The binder covers a mostly helical surface of an alkylhydroperoxidase from Kurthia, where nonpolar side chains lie among acidic residues and lysines. It is an antibody Fv, and its structures and all effects on binding are computed, not measured.

Target sequence: MTPFQQLLSFDLTVQSLWGKMSEVLEKDNHLSADLKEEVRKTLAQENGCLYCKAKGKPNPRLYDEKMAVCTGYAEAFLKSKGQTPLAVTEVLNDYLTKEEKDELLAFICFITASQYLGALHQLQPIISK

Starting design: VH: QVQLVETGGGLVQPGGSLRLSCEASEISSKPRPMTWVRQAPGKGLEWVSLILSSGESYLSDSLKGRFTVSRDNSKNTMNLEMNSLRAGDTAVYYCARVVVKPGGFEYVWGQGTTVTVSS VL: AIQLTQSPSSLSASVGDRVTITCQATHDIRGNLNWYQQKPGKAPKLLIYDASRLLTGVPSRFSGSGFGTTFTFTISSLQPEDIATYFCHQLGYYSLIFGPGTKVEIK

Folding the sequences together gives this model.
Amino acid sequence: MTPFQQLLSFDLTVQSLWGKMSEVLEKDNHLSADLKEEVRKTLAQENGCLYCKAKGKPNPRLYDEKMAVCTGYAEAFLKSKGQTPLAVTEVLNDYLTKEEKDELLAFICFITASQYLGALHQLQPIISK
Amino acid sequence: QVQLVETGGGLVQPGGSLRLSCEASEISSKPRPMTWVRQAPGKGLEWVSLILSSGESYLSDSLKGRFTVSRDNSKNTMNLEMNSLRAGDTAVYYCARVVVKPGGFEYVWGQGTTVTVSS
Amino acid sequence: AIQLTQSPSSLSASVGDRVTITCQATHDIRGNLNWYQQKPGKAPKLLIYDASRLLTGVPSRFSGSGFGTTFTFTISSLQPEDIATYFCHQLGYYSLIFGPGTKVEIK
Repeated sequence: MTPFQQLLSFDLTVQSLWGKMSEVLEKDNHLSADLKEEVRKTLAQENGCLYCKAKGKPNPRLYDEKMAVCTGYAEAFLKSKGQTPLAVTEVLNDYLTKEEKDELLAFICFITASQYLGALHQLQPIISK
Repeated sequence: QVQLVETGGGLVQPGGSLRLSCEASEISSKPRPMTWVRQAPGKGLEWVSLILSSGESYLSDSLKGRFTVSRDNSKNTMNLEMNSLRAGDTAVYYCARVVVKPGGFEYVWGQGTTVTVSS
Repeated sequence: AIQLTQSPSSLSASVGDRVTITCQATHDIRGNLNWYQQKPGKAPKLLIYDASRLLTGVPSRFSGSGFGTTFTFTISSLQPEDIATYFCHQLGYYSLIFGPGTKVEIK
């Protein structure tokens, strides 16, 4: 059981459903798992979860244009409290299908909720030797 | 890599009209939102308009009814139609275009075109 | 609507001096604050985005900090080529919001 999973031990049904949602949203789907991992790492830089942040940094050297747009949208989300500027949203719509956009938005919201949970519990990085 | 060139500035009398154009020298794979910003002599920067890749547009409230923004995606241009010009419209007019780069979005600016409203 | 103010409106400093400019927002804008440099007769040039992140190619003597409503821009050692007006900027929902600018001159 991971340190994050233990935060949900107050209710085993909640823990299970949260874990299943995470598994489903993080896999290849309309958006690749690799792209979504870069979005997760981008969000982790600013959402306050030290455990989440320690899992890796964004790697912009490897971004194609779609990855740059999606991670850039995640940064705009972090700055705008959910009211992302129209110019930024318009660029996103030009690069993504409706299904890809819907998946990206759901992923951003779910990951943010998870990272806030880790932040509120002050979850610390795993120290490895 | 994208360069923007504004044209159409000049001297005009109060009540007159001008059409400004902004042309991008290189086209990305998709159109991008573009904006007009102006700067009166010795003053700060003032937002004028936004036009989306779809053609949907937004103008500063003080300029509605006098200014219109449009675009031609086949020519990668944006235009600003200015009517009923006043001395207060004297400014350098910049166009700017959203560009995508790793780490986010930013605006690339043109060099500006000068509009002078004077008798 | 969000408004940005800057202080001071102008300053004079010597080459090598540390220069500090403050920007205040009327509402919490988190880290959505950029810094532009504008030299006379030129278009604005982005230096710092997201309050503290230097654009590639910008000299390391420039820095920014802040979150929420109060932001600081610093030149650690003023150079002759840094004579310019500096603007804070926030990307609004459909507009660009600018501070009034701070003119920096060499004594």

Heavy- and light-chain residues carry the prefixes H: and L:, and target residues have none. Numbering is sequential along each chain. Each trial is built on and compared with the reference, the best design so far.

## Trial 1: proline in CDR-H3

H:P102→Y replaces a proline that grazes P60, Y63 and A68. Predicted binding is about the same, and the reference stands. The tyrosine rests against P60, but this contact apparently adds little.

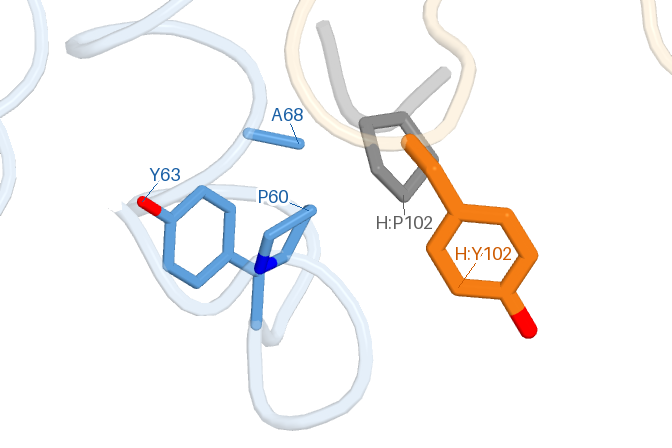
H:P102→Y, with the old side chain in gray, the new one in orange and target residues P60, Y63 and A68 in blue. Only one of the repeated predictions is pictured each time, with dashes for its possible hydrogen bonds; the text goes by what most predictions agree on, which may be fewer bonds.

## Trial 2: tyrosine in CDR-H2

H:Y58→G removes a ring that lies against L86. The substitution is predicted to weaken binding and is dropped. Glycine makes no lasting contact, and L:Y93 loses its contact with T84. The ring probably helps by shielding the nonpolar L86 from water.

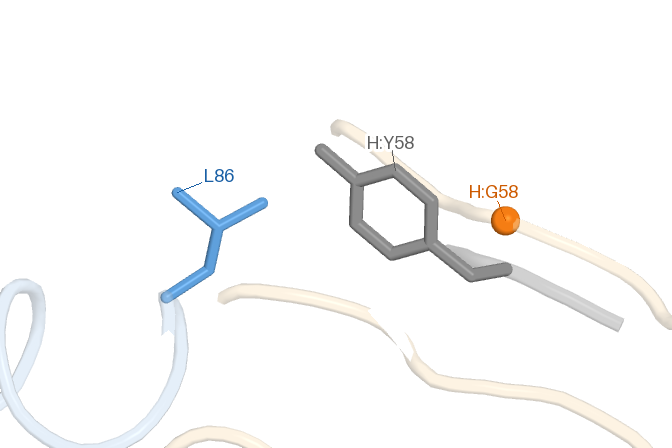
H:Y58→G beside target residue L86.

## Trial 3: glycine in CDR-H3

H:G103→L adds a side chain where the binder only brushes E75. It is predicted to be tolerated, with no clear gain, and is not kept. The leucine reaches P60, again suggesting that added packing there is worth little.

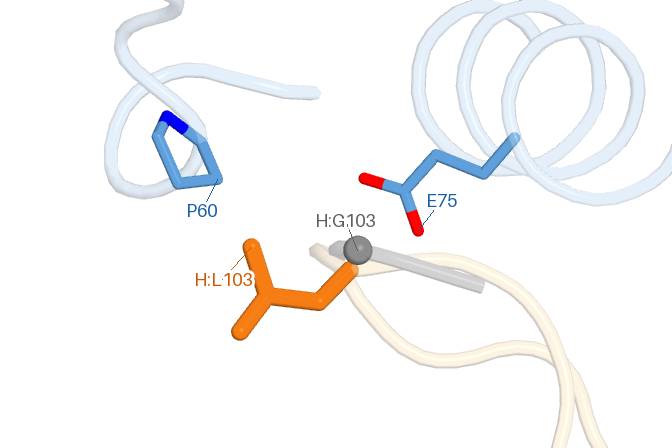
H:G103→L with target residues P60 and E75.

## Trial 4: CDR-L1 and CDR-L3

In L:D28→Q/L:R30→F/L:N32→W/L:Y93→W, the original aspartate has no stable partner, the arginine touches K81 and the asparagine touches K79. The tyrosine contacts T84 and L86, and its backbone hydrogen-bonds to that of L86.

The variant ranks lower and is discarded. L:F30 and L:W32 both meet K79 and S80, among other residues, while L:W93 touches P85 and L86 and keeps the backbone bond. However, L:R53 now lies near the like-charged K79, and H:S53 loses its packing against E90. These changes may outweigh the broader aromatic contact, but no single substitution can be blamed.

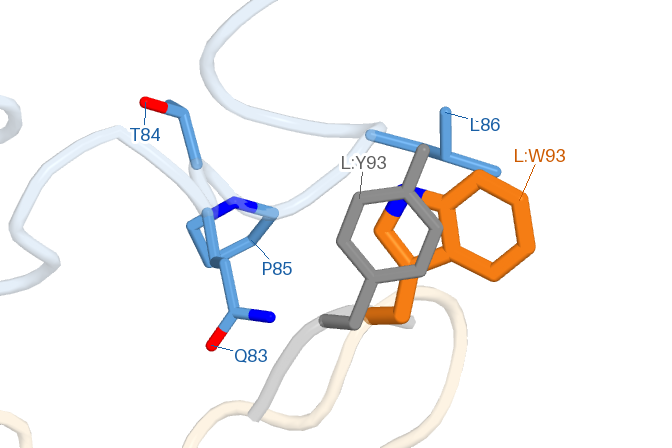
L:Y93→W with target residues Q83, T84, P85 and L86.

## Trial 5: CDR-H2, CDR-H3 and CDR-L3

H:L50→R/H:S53→I/H:G104→I/L:L91→W enlarges four residues. Beforehand, H:L50 grazes L86 and A87, H:S53 hydrogen-bonds to E90, H:G104 skims G72, and L:L91 rests on P85.

The set is predicted to be severely damaging and is rejected. No reliable binding pose emerges, so contacts cannot explain the result. Crowding and loss of the serine hydroxyl are plausible causes.

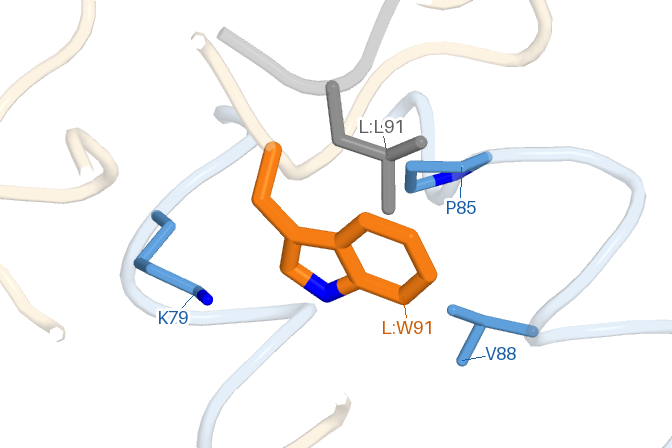
L:L91→W, overlaid on the earlier design's pose, with target residues K79, P85 and V88.

## Trial 6: glycine in CDR-L1

L:G31→Y puts a ring at a position with no persistent target contact. Predicted binding is stronger, and the variant becomes the reference. The tyrosine lies against E46 and K79, probably covering the nonpolar stems of these charged side chains, which glycine cannot reach.

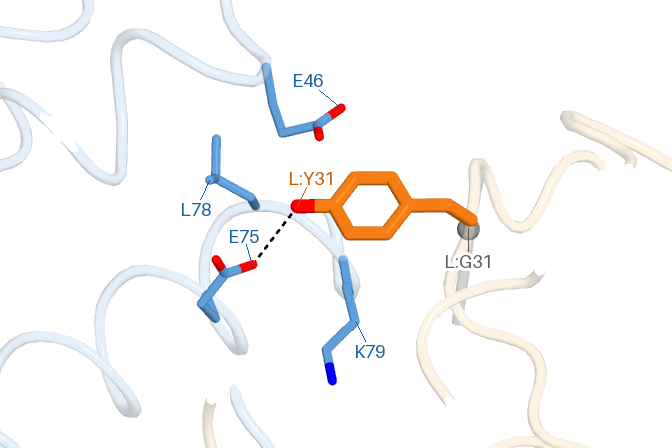
L:G31→Y with target residues E46, E75, L78 and K79.

## Trial 7: aspartate in CDR-L1

L:D28→E lengthens an acidic side chain that, in the current reference, forms a salt bridge with K81. The variant ranks about level and is not adopted. Glutamate only brushes K81, suggesting that this bridge contributes little by itself.

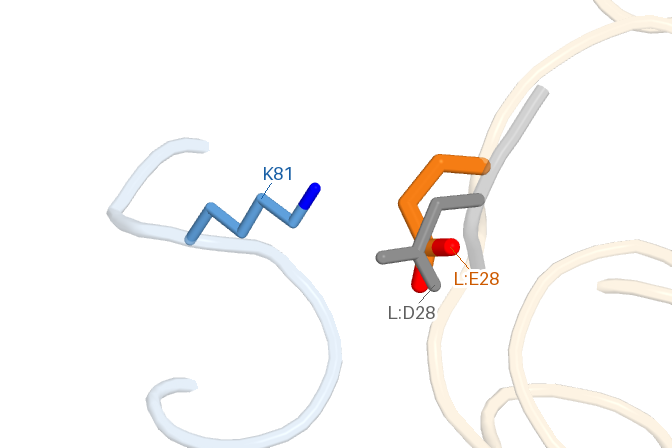
L:D28→E beside target residue K81.

## Trial 8: valine in CDR-H3

H:V98→L extends a side chain that touches V91. The substitution is computed to be favorable and joins the reference. Leucine contacts A87 and V88 instead, and may fill this nonpolar patch better. Elsewhere, the backbones of H:S53 and H:S54 gain hydrogen bonds to E90 and L:Y31 reaches E75, while H:K30 loses its packing against D94. Part of the benefit may therefore come from the interface settling differently.

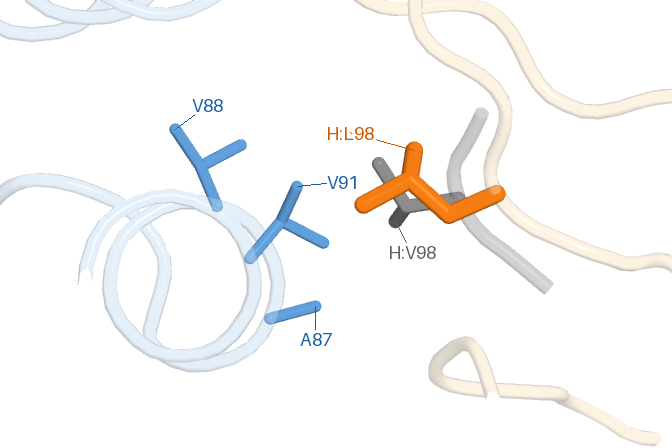
H:V98→L with target residues A87, V88 and V91.

## Trial 9: CDR-H3, CDR-L1 and CDR-L3

In H:P102→L/L:R30→F/L:Y31→G/L:L91→E, the outgoing proline touches P60 and the leucine P85. The arginine leans on K81 and hydrogen-bonds to the backbones of E46 and L78. The tyrosine contacts E46, E75, L78 and K79, with a hydrogen bond to E75.

Predicted binding is much weaker, and the reference stays. H:L102, L:F30 and L:E91 still touch P60, K81 and P85, respectively. However, the arginine's hydrogen bonds and all the tyrosine's contacts vanish, and L:D28 loses its bonds to K81. The loosening of CDR-L1 is the likeliest cause.

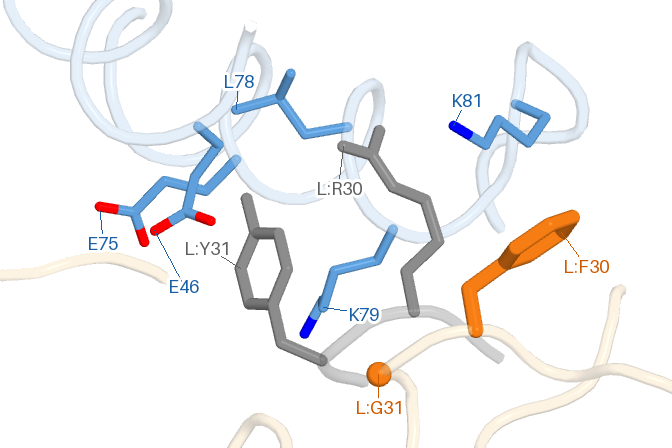
L:R30→F/L:Y31→G with target residues E46, E75, L78, K79 and K81.

## Trial 10: proline in CDR-H1

H:P33→N replaces a proline seated against A87 and V91. The substitution is computed to be unfavorable and is dropped. Asparagine touches A87 and E90. Other residues gain some packing, but the hydrogen bonds from H:R32 to Y95 and from H:S54 to E90 disappear. The rigid, nonpolar proline may both suit this patch and hold its loop in place.

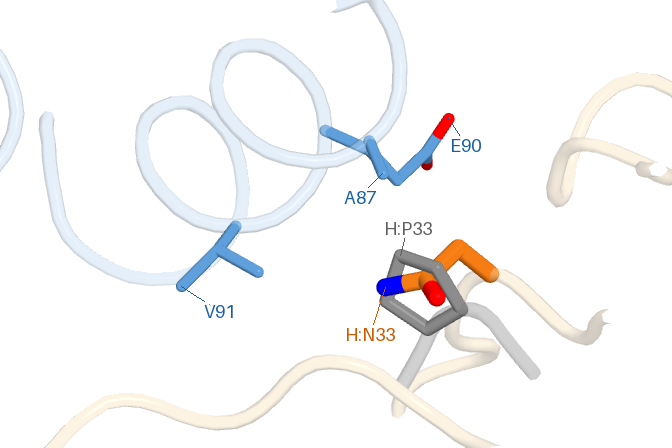
H:P33→N with target residues A87, E90 and V91.

## Trial 11: arginine in CDR-H1

H:R32→K exchanges one basic residue for another where arginine lies against Y95 and hydrogen-bonds to it. The variant ranks lower and is not retained. Lysine scarcely reaches Y95, while H:F105 loses contact with V69 and L:Y31 no longer packs against E75. In this background, the shorter side chain seems to hold Y95 less well.

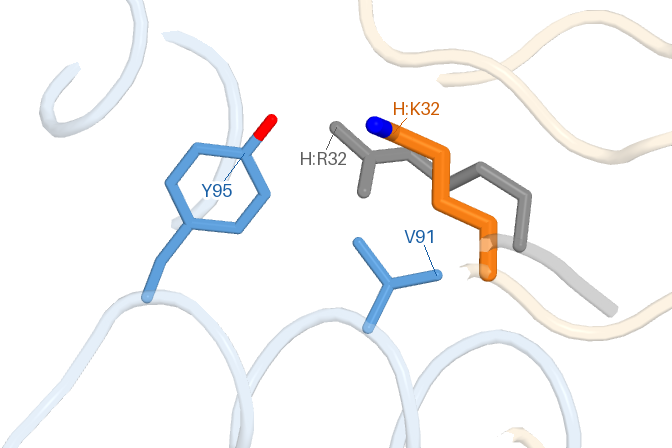
H:R32→K with target residues V91 and Y95.

## Trial 12: glycine in CDR-L3

L:G92→V adds a branched side chain at a position in marginal contact with P85. It is predicted to weaken binding and is set aside. Valine gains no contact, and packing is lost between H:V100 and A68, H:P102 and P60, and L:Y93 and T84. Glycine may permit a loop shape that valine disfavors.

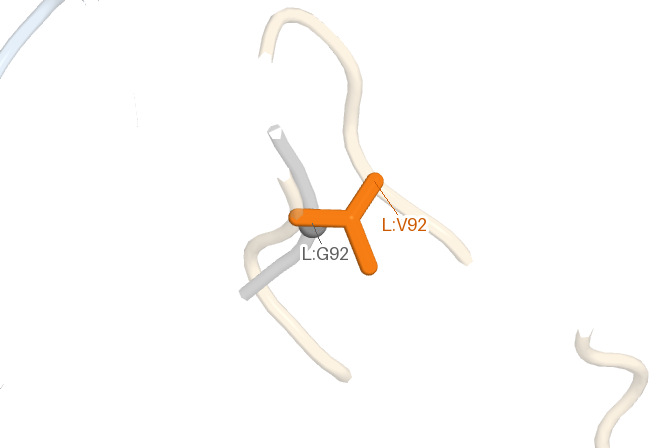
L:G92→V, with no target residue near enough to be drawn.

## Trial 13: serine in CDR-H2

H:S53→T adds a methyl group to a residue that hydrogen-bonds to E90 through both backbone and side chain. Predicted binding is essentially unchanged, and the reference is kept. Threonine preserves these bonds and adds packing against E90, perhaps offset by H:L52 losing contact with L86.

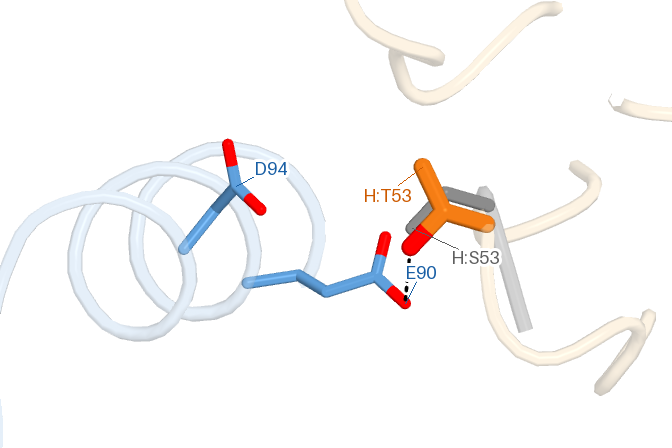
H:S53→T with target residues E90 and D94.

## Trial 14: CDR-H1 and CDR-L1

H:P33→V/L:D28→Q/L:R30→L/L:Y31→D replaces the proline on A87 and V91, the aspartate paired with K81, the arginine bonded to the E46 and L78 backbones, and the tyrosine spanning E46, E75, L78 and K79.

The variant ranks far lower and is discarded. H:V33 touches A87 and E90, and L:Q28 has no stable partner. L:L30 touches K79, and L:D31 forms a salt bridge with it. That bridge apparently cannot replace the lost CDR-L1 packing and hydrogen bonds, although removing the proline may also contribute.

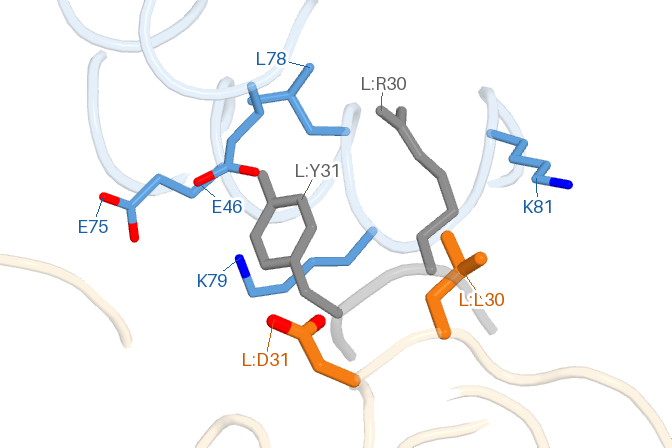
L:R30→L/L:Y31→D with target residues E46, E75, L78, K79 and K81.

## Trial 15: CDR-H1, CDR-H2, CDR-L2 and CDR-L3

In H:R32→K/H:S53→T/L:R53→K/L:L91→E, the outgoing H:R32 and H:S53 hydrogen-bond to Y95 and E90, respectively. L:R53 has no lasting contact in the reference, and L:L91 rests on P85.

The combination is predicted to be advantageous and becomes the reference. Unlike in trial 11, H:K32 keeps both the packing and the hydrogen bond with Y95. H:T53 adds packing against E90, L:K53 grazes E75, and L:E91 still touches P85. H:L52 loses contact with L86, and L:D28 loses its backbone bond to K81. These contacts do not clearly explain the gain. Alone, H:R32→K ranks lower and H:S53→T about level, so the credit belongs to the set.

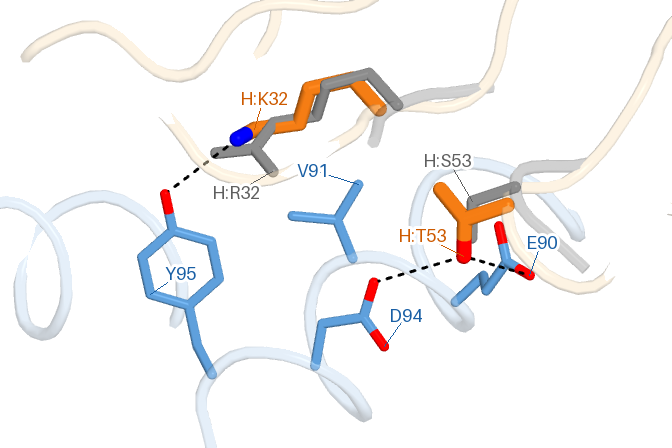
H:R32→K/H:S53→T with target residues E90, V91, D94 and Y95.

## The resulting design

The best design comes from trial 15 and ranks far higher than the start. It carries H:R32→K/H:S53→T/H:V98→L/L:G31→Y/L:R53→K/L:L91→E.

Final design: VH: QVQLVETGGGLVQPGGSLRLSCEASEISSKPKPMTWVRQAPGKGLEWVSLILTSGESYLSDSLKGRFTVSRDNSKNTMNLEMNSLRAGDTAVYYCARLVVKPGGFEYVWGQGTTVTVSS VL: AIQLTQSPSSLSASVGDRVTITCQATHDIRYNLNWYQQKPGKAPKLLIYDASKLLTGVPSRFSGSGFGTTFTFTISSLQPEDIATYFCHQEGYYSLIFGPGTKVEIK

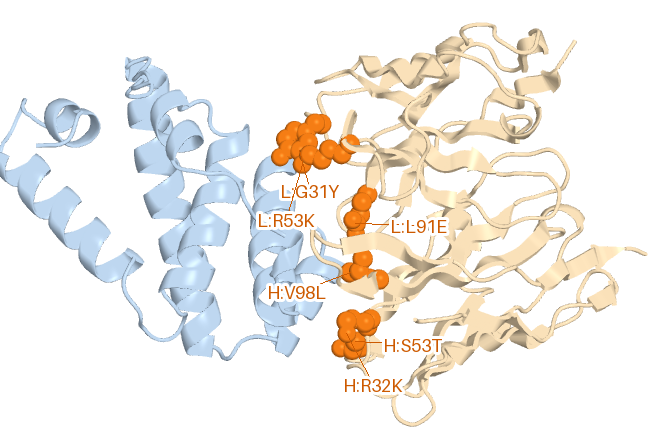
The final complex, with the target in pale blue, the binder in pale orange and side chains that differ from the start as orange spheres.

## What the target wants from a binder

The predictions favor nonpolar cover from L86 to V91: a ring at H:58 against L86, proline at H:33, and leucine over valine at H:98. H:V100 and H:F105, never varied, extend this cover to A68, V69 and G72. On the charged surface around E75 and K79, they favor tyrosine at L:31 and probably arginine at L:30, which can hydrogen-bond to the target backbone but is never tested alone. E90 is well matched by serine or threonine at H:53, and Y95 by a hydrogen-bond donor at H:32, where lysine serves only in combination with other substitutions.

The predictions argue against stripping CDR-L1 of its ring and hydrogen bonds, placing valine at L:92, or enlarging several interface residues at once. Larger side chains directed at P60 bring no computed benefit.